Substitutions in an antibody Fv against the J domain of DnaJ

The surface this antibody covers consists of two helices and the loop between them, on the J domain of the chaperone DnaJ from Vesicomyosocius okutanii subsp. Calyptogena okutanii. The helices present aromatic rings among many lysines, and the loop mixes charged and nonpolar side chains. The antibody's heavy chain reaches across both regions, while its light chain lies against the loop.

Target sequence: DFYEILGIAKNTDVKQIKKAYKRLAMKHHPDRVKDNKELAEKKFKEIQKAYAILSDTQKRQAYDQFG

Starting design: VH: EVQLVQSGAEVKKPGSSVKVSCKASGYIFLFYAISWVRQAPGQGLEWMGEIYPVSDKAYYAQKFQGRVTITADESTSTAYMELSSLRSEDTAVYYCARLGEFDNALAYWGQGTLVTVSS VL: NFMLTQPHSVSESPGKTVTISCTRSSGSISKYYVQWYQQRPGSAPTTVIYRDNERPSGVPDRFSGSIDSSSNSASLTISGLKTEDEADYYCQSYDSSLRSGVFGGGTKLTVL

Computed backbone of the complex, before any changes:
């Protein structure tokens, strides 16, 4: 669930969605040192996908309807 | 497609400042850092610094610390590099480049902006 | 801080193989990814190798990258050399502990 990934409620407005993403991105961005970071990169891509969908009005409406 | 479009060439006098813009499109601006790299005539590439739009945090090569300011405007998806106290040796082509996913590759480059410093 | 040292120039005939070296002055070359950029006159650089040995889409498989920990160096190898490969080549690495990006001095490849 993208809302759970960002730690926000389903009725959260776009401005607050952006703030939630920024907080998570600064906390969870993987180190740029190579080795042993594949799981961290995968986890971070999930956070980015949640933001990309929930921050766009049309994509968010589709997600809320079809999950 | 990812595109980085830079502002046009500039001619400046010594002692002045220049501010070069880099307009990004084709991706979510918050997701990727932008680096600035310069190249003096006949010379190699020189890393100047980078900015992370998500945090507004910029980092600078020691050589440029104190003279360069790198900023980002999320609302216009534009990064800026300002270099102050210009000297003739600052004559160069200035590039912006976007980092790739989770590495330091400069995957996409702007077209370059020639800055000429002459009296 | 560290430096990346490349030969100033290399040359080789069409169809042959050339290798361009990139030696790190201090710290381990193998701890951070190395990238290679190609730059033709009048153009912005383009990436030919990233993450030590990966090719972006559109870059021919005759371009390859490698790391040699024992000599603390990276290499760009171009096989089946073509006249269109004549360009300047730069290695690059970013040391996240130093928050410093570094380019090698560049290598002019001449195809004779």
């Amino acid at each position: 669930d993208f809302y759970e990934i960002l730690g926000i409620a389903k009725n959260t407005d776009v401005k607050q969605i952006k703030k939630a993403y920024k907080r998570l991105a600064m906390k969870h961005h993987p180190d740029r040192v190579k080795d042993n970071k594949e799981l961290a990169e995968k986890k971070f891509k999930e956070i980015q996908k949640a933001y990309a969908i929930l921050s766009d009005t049309q994509k968010r409406q589709a997600y809320d309807q079809f999950g | 497609e990812v595109q980085l479009v830079q502002s046009g060439a500039e001619v400046k006098k010594p002692g002045s400042s220049v501010k070069v813009s880099c307009k990004a499109s084709g991706y979510i601006f918050l997701f990727y850092a932008i680096s600035w790299v310069r190249q003096a005539p006949g010379q190699g590439l020189e890393w100047m610094g980078e900015i992370y739009p998500v945090s507004d945090k910029a980092y600078y090569a020691q050589k440029f610390q104190g003279r360069v300011t790198i900023t980002a405007d999320e609302s216009t998806s534009t990064a800026y590099m300002e270099l102050s106290s210009l000297r003739s040796e600052d004559t160069a082509v200035y590039y912006c480049a976007r980092l790739g996913e989770f590495d330091n590759a400069l995957a996409y480059w702007g077209q370059g902006t020639l800055v000429t410093v002459s009296s | 801080n560290f430096m990346l040292t490349q030969p100033h120039s290399v040359s080789e005939s069409p169809g042959k193989t050339v290798t361009i070296s990139c030696t790190r002055s201090s710290g381990s070359i193998s701890k951070y990814y190395v990238q290679w950029y190609q730059q033709r006159p009048g153009s912005a650089p383009t990436t030919v190798i990233y993450r030590d040995n990966e090719r972006p889409s559109g870059v021919p498989d005759r371009f390859s990258g490698s790391i040699d920990s024992s000599s603390n160096s990276a290499s760009l190898t171009i096989s089946g050399l073509k006249t269109e490969d004549e360009a300047d080549y730069y290695c690059q690495s970013y040391d996240s502990s130093l928050r410093s990006g570094v380019f090698g001095g560049g290598t002019k490849l001449t195809v004779l």

Residues are numbered sequentially along each chain, not by an antibody scheme. All structures here are computed, and every statement about binding is a prediction from a modelled interface, not a measurement. Each candidate is made from and compared with the working design, the best so far, which at first is the starting design.

1. Light-chain Tyr32, in CDR-L1, rests against target Val33. What happens if we change Tyr32 to Gly? Prediction: The candidate is about as likely to bind, by the model, and the working design stays. Glycine only grazes target Lys34, so the ring's contact with the loop appears dispensable.

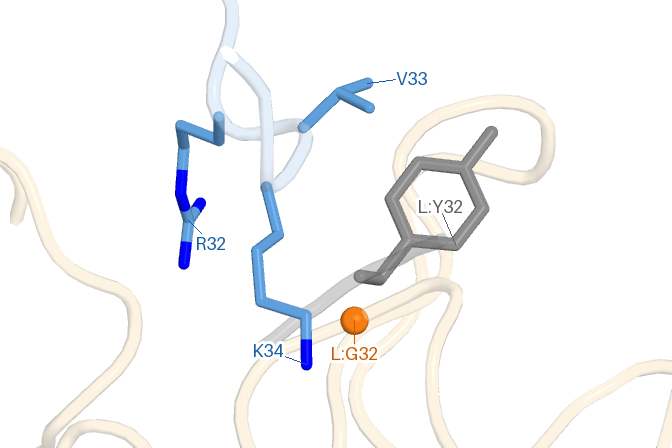
Light-chain Tyr32 to Gly, with the old side chain in gray, the new residue in orange, and target Arg32, Val33 and Lys34 in blue. Throughout, dashed lines are the polar contacts of just the one model drawn; the text follows the consensus of the predictions, so the two can differ.

2. Heavy-chain Phe31, in CDR-H1, sits among target Tyr21, Gln48 and Tyr51. How does Phe31 to Leu fare? Prediction: This candidate is predicted to bind far worse and is set aside. The model finds no reliable placement for it, so its contacts are unknown. Leucine is also hydrophobic, which suggests that the site needs the size or flat face of a ring.

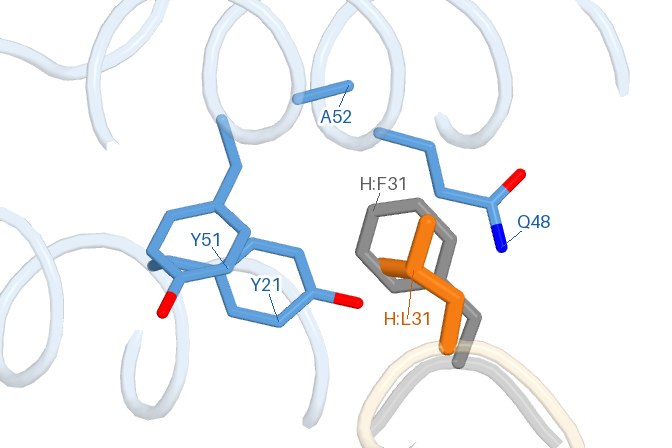
Heavy-chain Phe31 to Leu, with target Tyr21, Gln48, Tyr51 and Ala52.

3. Light-chain Ser30, in CDR-L1, hydrogen-bonds through its backbone to target Lys34. What do we expect from Ser30 to Arg? Prediction: Expected affinity is essentially unchanged, and serine stays. Arginine keeps the same bond, as a backbone interaction allows. Light-chain Ser96 gains a hydrogen bond to target Asp31, with no evident benefit.

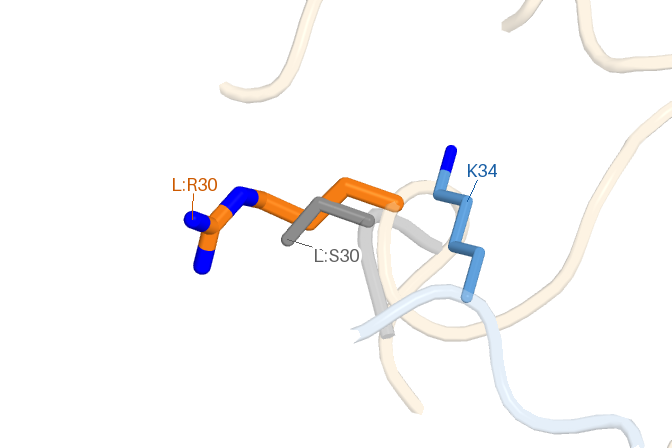
Light-chain Ser30 to Arg, beside target Lys34.

4. Heavy-chain Glu101, in CDR-H3, forms a salt bridge with target Lys45. What follows from Glu101 to Leu? Prediction: The substitution is predicted to improve binding, and it enters the working design. Leucine lies against target Pro30. Heavy-chain Tyr52 now meets target His29, heavy-chain Leu99 meets target Arg32, and light-chain Lys31 makes a backbone-to-backbone hydrogen bond with target Lys34. A closer fit around the loop probably outweighs the salt bridge, whose charges must compete with water.

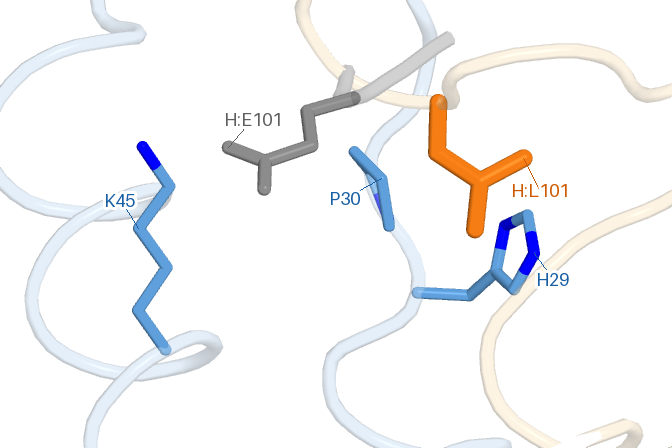
Heavy-chain Glu101 to Leu, with target His29, Pro30 and Lys45.

5. With heavy-chain Leu101 now against target Pro30, what does Leu101 to Lys do? Prediction: It is expected to reduce affinity, so leucine remains. Lysine touches and hydrogen-bonds to target Gln48 instead. Heavy-chain Tyr52 loses its contact with target His29, heavy-chain Val54 with target Tyr21, and light-chain Ser96 with target Asp31. A nonpolar side chain seems to seat the antibody better here than either charge tried.

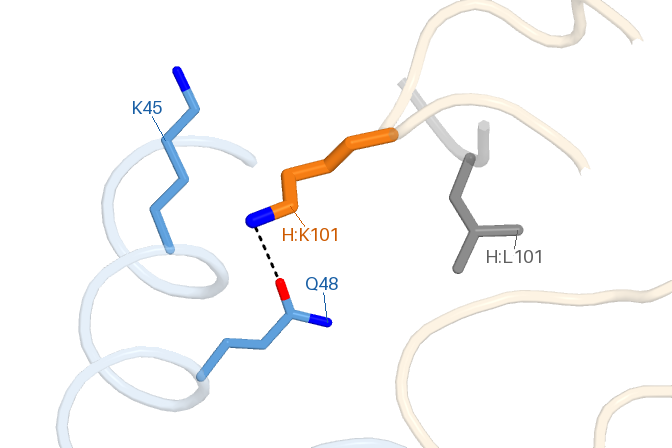
Heavy-chain Leu101 to Lys, with target Lys45 and Gln48 and the old binder laid onto the new pose.

6. Heavy-chain Phe31 now contacts target Ala52 as well as Tyr21, Gln48 and Tyr51. What if we change Phe31 to Asn? Prediction: The candidate is much less likely to bind, by the model, and is dropped. Asparagine hydrogen-bonds to target Tyr21 and touches target Gln48, to which its backbone also bonds, while heavy-chain Ile28 reaches target Tyr51. These gains apparently cannot replace a broad aromatic surface.

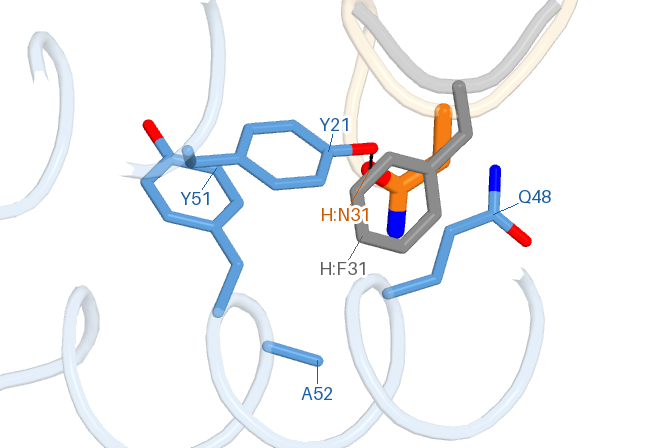
Heavy-chain Phe31 to Asn, among target Tyr21, Gln48, Tyr51 and Ala52.

7. Heavy-chain Phe102, in CDR-H3, nestles against target Pro30, Glu41 and Phe44. What is the effect of Phe102 to Val? Prediction: The substitution is predicted to impair binding and is not kept. Valine retains the first two contacts but misses target Phe44, the likely cause. Elsewhere, the backbone of heavy-chain Phe31 gains a hydrogen bond to target Gln48, and light-chain Ser96 loses its bond to target Asp31.

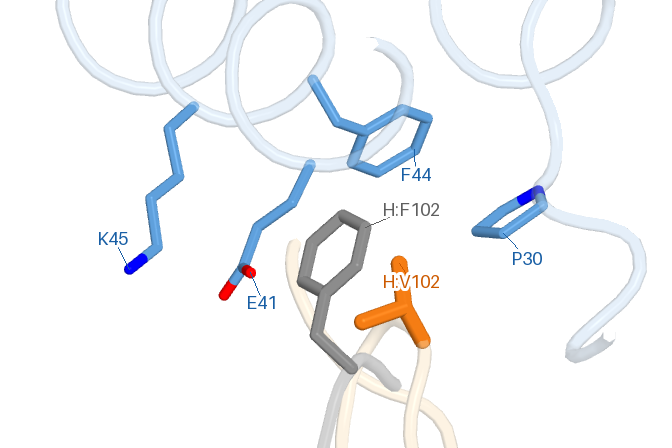
Heavy-chain Phe102 to Val, with target Pro30, Glu41, Phe44 and Lys45.

8. Starting from the same contacts with target Pro30, Glu41 and Phe44, what about heavy-chain Phe102 to Tyr? Prediction: This candidate is predicted to bind about equally well, so phenylalanine stays. Tyrosine preserves those contacts and adds a hydrogen bond to the backbone of target Ala40. The ring seems to be what counts, with the new bond perhaps only repaying the cost of taking the hydroxyl out of water.

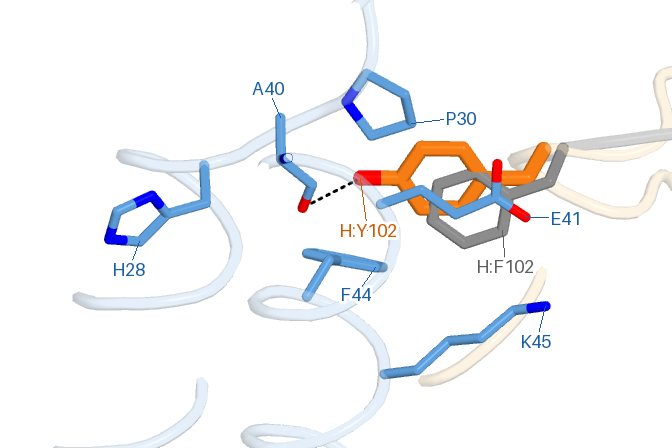
Heavy-chain Phe102 to Tyr, with target His28, Pro30, Ala40, Glu41, Phe44 and Lys45.

9. In the working design, light-chain Tyr32 leans on target Arg32 and Val33. How does Tyr32 to Ala compare? Prediction: Modelled binding is about the same, and tyrosine is retained. Alanine just brushes target Arg32 and Lys34. Light-chain Lys31 also parts from target Val33, and light-chain Ser96 from target Asp31. As with glycine, this part of the interface appears forgiving.

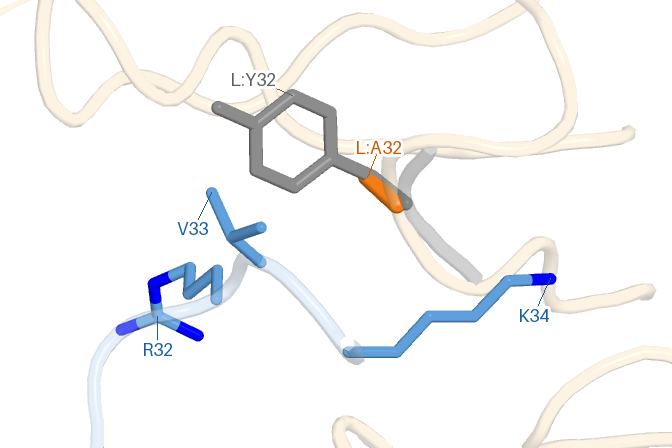
Light-chain Tyr32 to Ala, beside target Arg32, Val33 and Lys34.

10. Heavy-chain Leu30, in CDR-H1, fits among target Lys18, Tyr21, Lys22 and Tyr51. What comes of Leu30 to Asn? Prediction: The substitution is predicted to diminish binding sharply and is rejected. No dependable structure of the complex emerges. Tyrosine rings and the hydrocarbon stems of lysines plausibly form a greasy site that suits leucine much better than a polar amide of similar size.

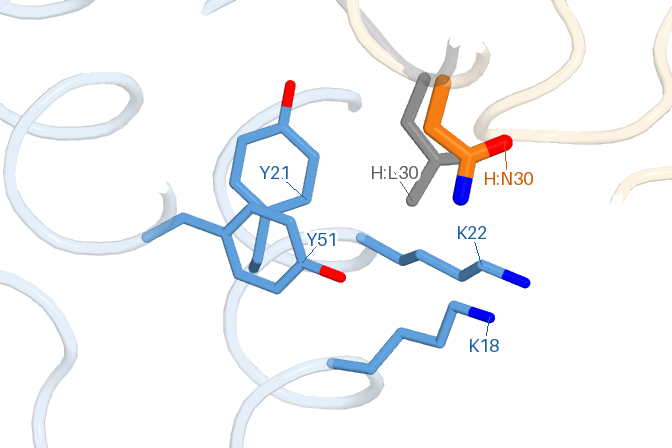
Heavy-chain Leu30 to Asn, with target Lys18, Tyr21, Lys22 and Tyr51.

11. Heavy-chain Tyr52, in CDR-H2, touches target His29 and hydrogen-bonds to target Arg32. What does Tyr52 to Trp bring? Prediction: Little change in affinity is expected, and the working design stands. Tryptophan keeps the histidine contact without the hydrogen bond, and heavy-chain Leu99 comes away from target Arg32. An aromatic face against the histidine may be enough here.

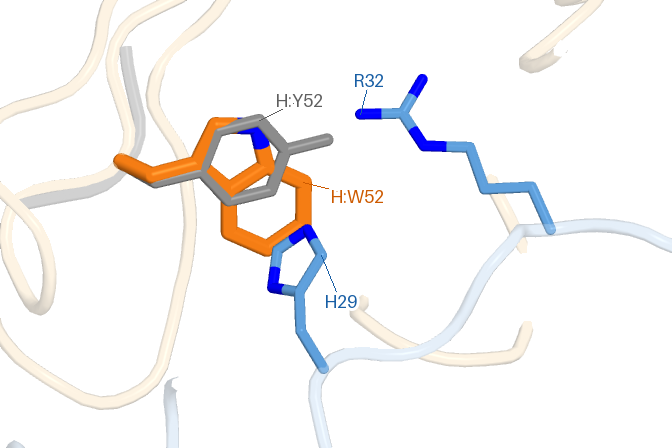
Heavy-chain Tyr52 to Trp, with target His29 and Arg32.

12. Consider heavy-chain Phe31, lying against target Tyr21, Gln48, Tyr51 and Ala52. What happens with Phe31 to Asp? Prediction: The substitution is expected to reduce affinity greatly, so phenylalanine stays. The model cannot place this antibody with confidence. A short, charged side chain would presumably leave the tyrosines poorly covered and be costly to bury.

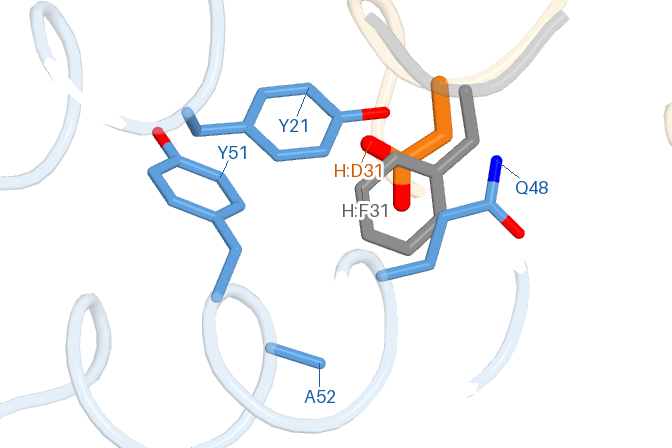
Heavy-chain Phe31 to Asp, laid onto the earlier design's pose, with target Tyr21, Gln48, Tyr51 and Ala52.

13. Light-chain Ser96, in CDR-L3, hydrogen-bonds to the backbone of target Asp31. How does Ser96 to Asn turn out? Prediction: By the model, the candidate is roughly as likely to bind, and serine remains. Asparagine makes only glancing contact with target Asp31 and Arg32, suggesting that the serine's bond contributes little.

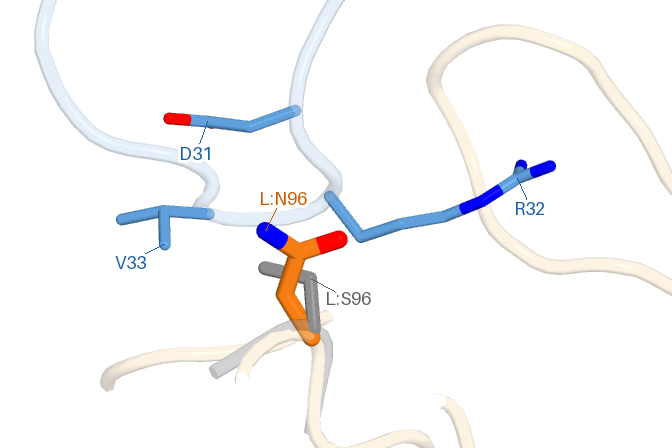
Light-chain Ser96 to Asn, near target Asp31, Arg32 and Val33.

14. With heavy-chain Leu101 in place, heavy-chain Phe31 touches target Tyr21, Gln48, Tyr51 and Ala52. What does Phe31 to Leu do in this setting? Prediction: The candidate is again predicted to bind far worse and is discarded. Its position on the target is uncertain. The CDR-H3 substitution apparently cannot make up for losing the ring in CDR-H1.

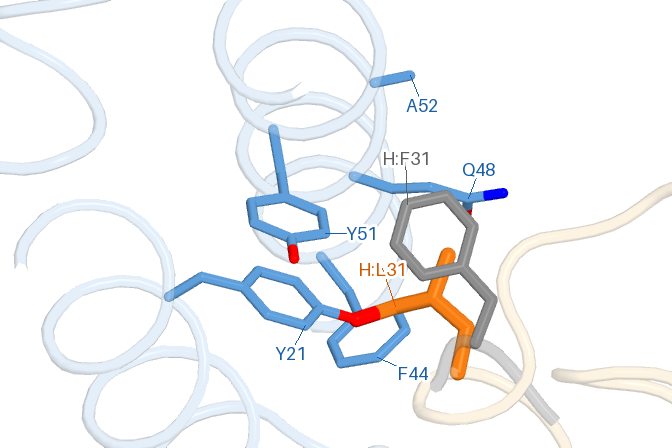
Heavy-chain Phe31 to Leu, with target Tyr21, Phe44, Gln48, Tyr51 and Ala52.

15. Heavy-chain Val54, in CDR-H2, presses against target Tyr21 and Lys22. What should Val54 to Asp do? Prediction: It is predicted to impair binding severely, and valine is kept. The modelled complex is too uncertain to read contacts from. Although a nearby lysine might seem to invite an acid, valine probably covers nonpolar surface where a carboxylate is poorly accommodated.

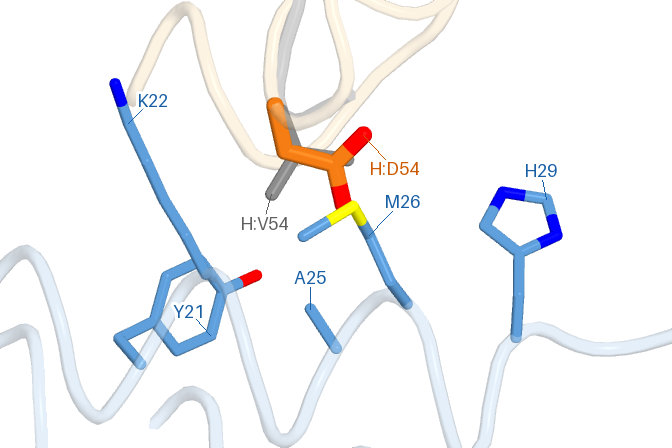
Heavy-chain Val54 to Asp, laid onto the earlier design's pose, with target Tyr21, Lys22, Ala25, Met26 and His29.

16. Heavy-chain Gly100, in CDR-H3, has no consistent contact with the target. What results from Gly100 to Asp? Prediction: The substitution is predicted to boost binding, and it joins the working design. Aspartate makes no lasting contact either, so contacts do not explain the gain. It might restrain the flexible CDR loop or attract the positively charged target from a distance, but both ideas are conjecture.

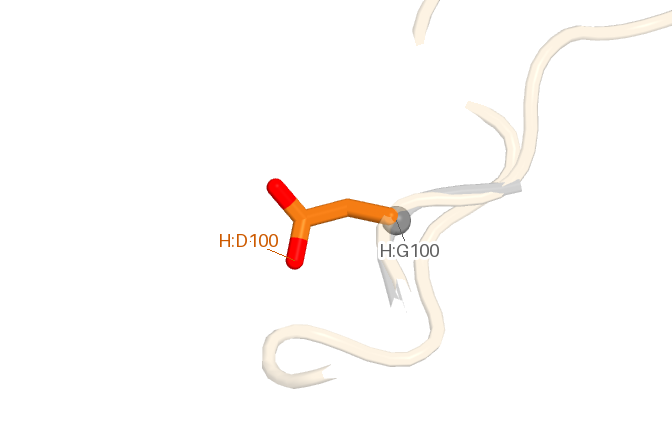
Heavy-chain Gly100 to Asp, with no target residue close enough to be drawn.

17. Heavy-chain Leu99, in CDR-H3, lies alongside target Arg32. Where does Leu99 to Ala leave us? Prediction: Computed binding stays about level, and leucine remains. Alanine has no regular target partner, heavy-chain Leu101 leaves target Pro30, and heavy-chain Asn104 loses its bond to target Arg32. However, heavy-chain Tyr52 settles against that arginine, and the backbones of heavy-chain Asp100 and Leu101 hydrogen-bond to it, which may compensate.

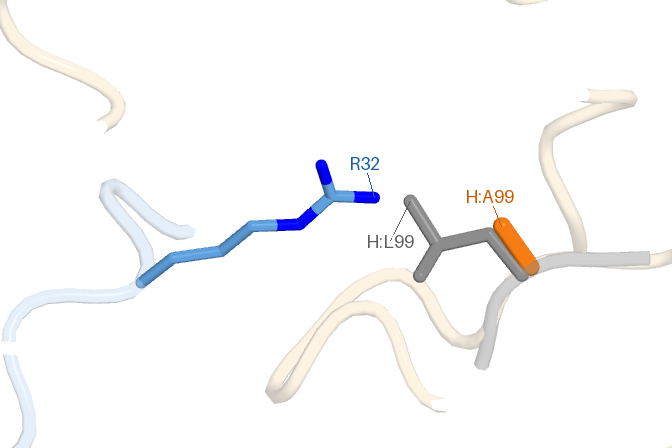
Heavy-chain Leu99 to Ala, beside target Arg32.

18. Heavy-chain Asn104, in CDR-H3, hydrogen-bonds to target Arg32. What do we get from Asn104 to Gly? Prediction: The candidate is predicted to bind much as before, and the working design is unchanged. Glycine scarcely reaches the arginine, and heavy-chain Leu99 loses touch with it. In exchange, the arginine gains a bond to the backbone of heavy-chain Leu101 and contact with light-chain Tyr32, so it seems able to swap partners.

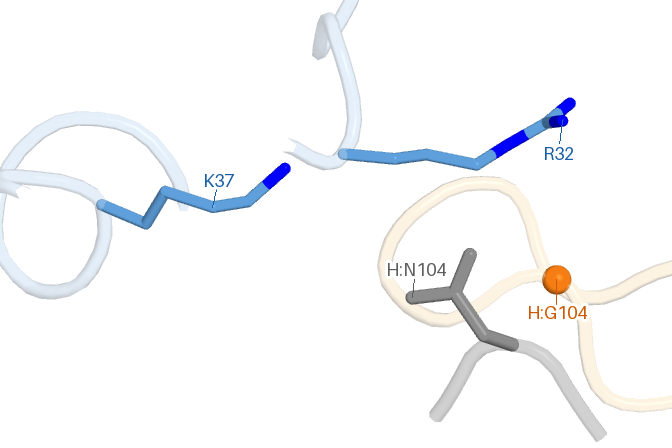
Heavy-chain Asn104 to Gly, with target Arg32 and Lys37.

The best design overall carries two heavy-chain substitutions, Glu101 to Leu and Gly100 to Asp. It is predicted to bind far better than the starting design, and its interface is modelled with confidence.

Final design: VH: EVQLVQSGAEVKKPGSSVKVSCKASGYIFLFYAISWVRQAPGQGLEWMGEIYPVSDKAYYAQKFQGRVTITADESTSTAYMELSSLRSEDTAVYYCARLDLFDNALAYWGQGTLVTVSS VL: NFMLTQPHSVSESPGKTVTISCTRSSGSISKYYVQWYQQRPGSAPTTVIYRDNERPSGVPDRFSGSIDSSSNSASLTISGLKTEDEADYYCQSYDSSLRSGVFGGGTKLTVL

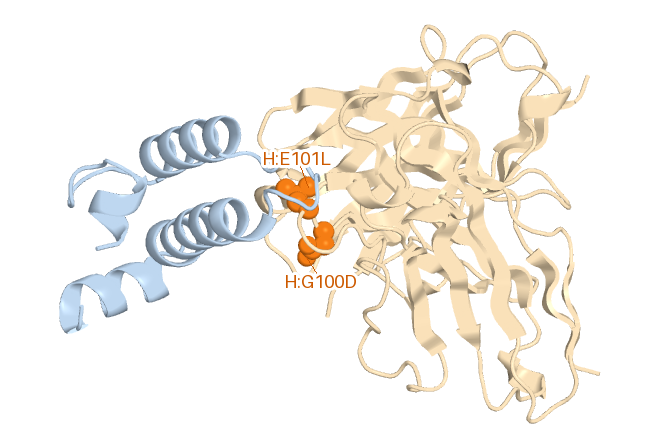
The whole final complex, with the target in pale blue, the binder in pale orange, and the side chains that differ from the start as orange spheres.

What, then, does this target want from a binder? Above all, the predictions favor nonpolar cover for the helical patch around target Tyr21 and Tyr51, supplied by the ring of heavy-chain Phe31 and the aliphatic side chains of heavy-chain Leu30 and Val54. In CDR-H3, they favor phenylalanine or tyrosine at heavy-chain position 102 to reach target Phe44, leucine over glutamate or lysine at 101, and aspartate over glycine at 100.

The predictions tolerate the substitutions tried at light-chain positions 30, 32 and 96 and heavy-chain positions 52, 99 and 104, all facing the target's loop. The final design's salt bridges, such as heavy-chain Glu50 with target Arg32, are untested. The changes to avoid, by the model, are putting polar or acidic side chains on the helical patch, even beside a lysine, and trading the ring of heavy-chain Phe31 or Phe102 for a smaller aliphatic group.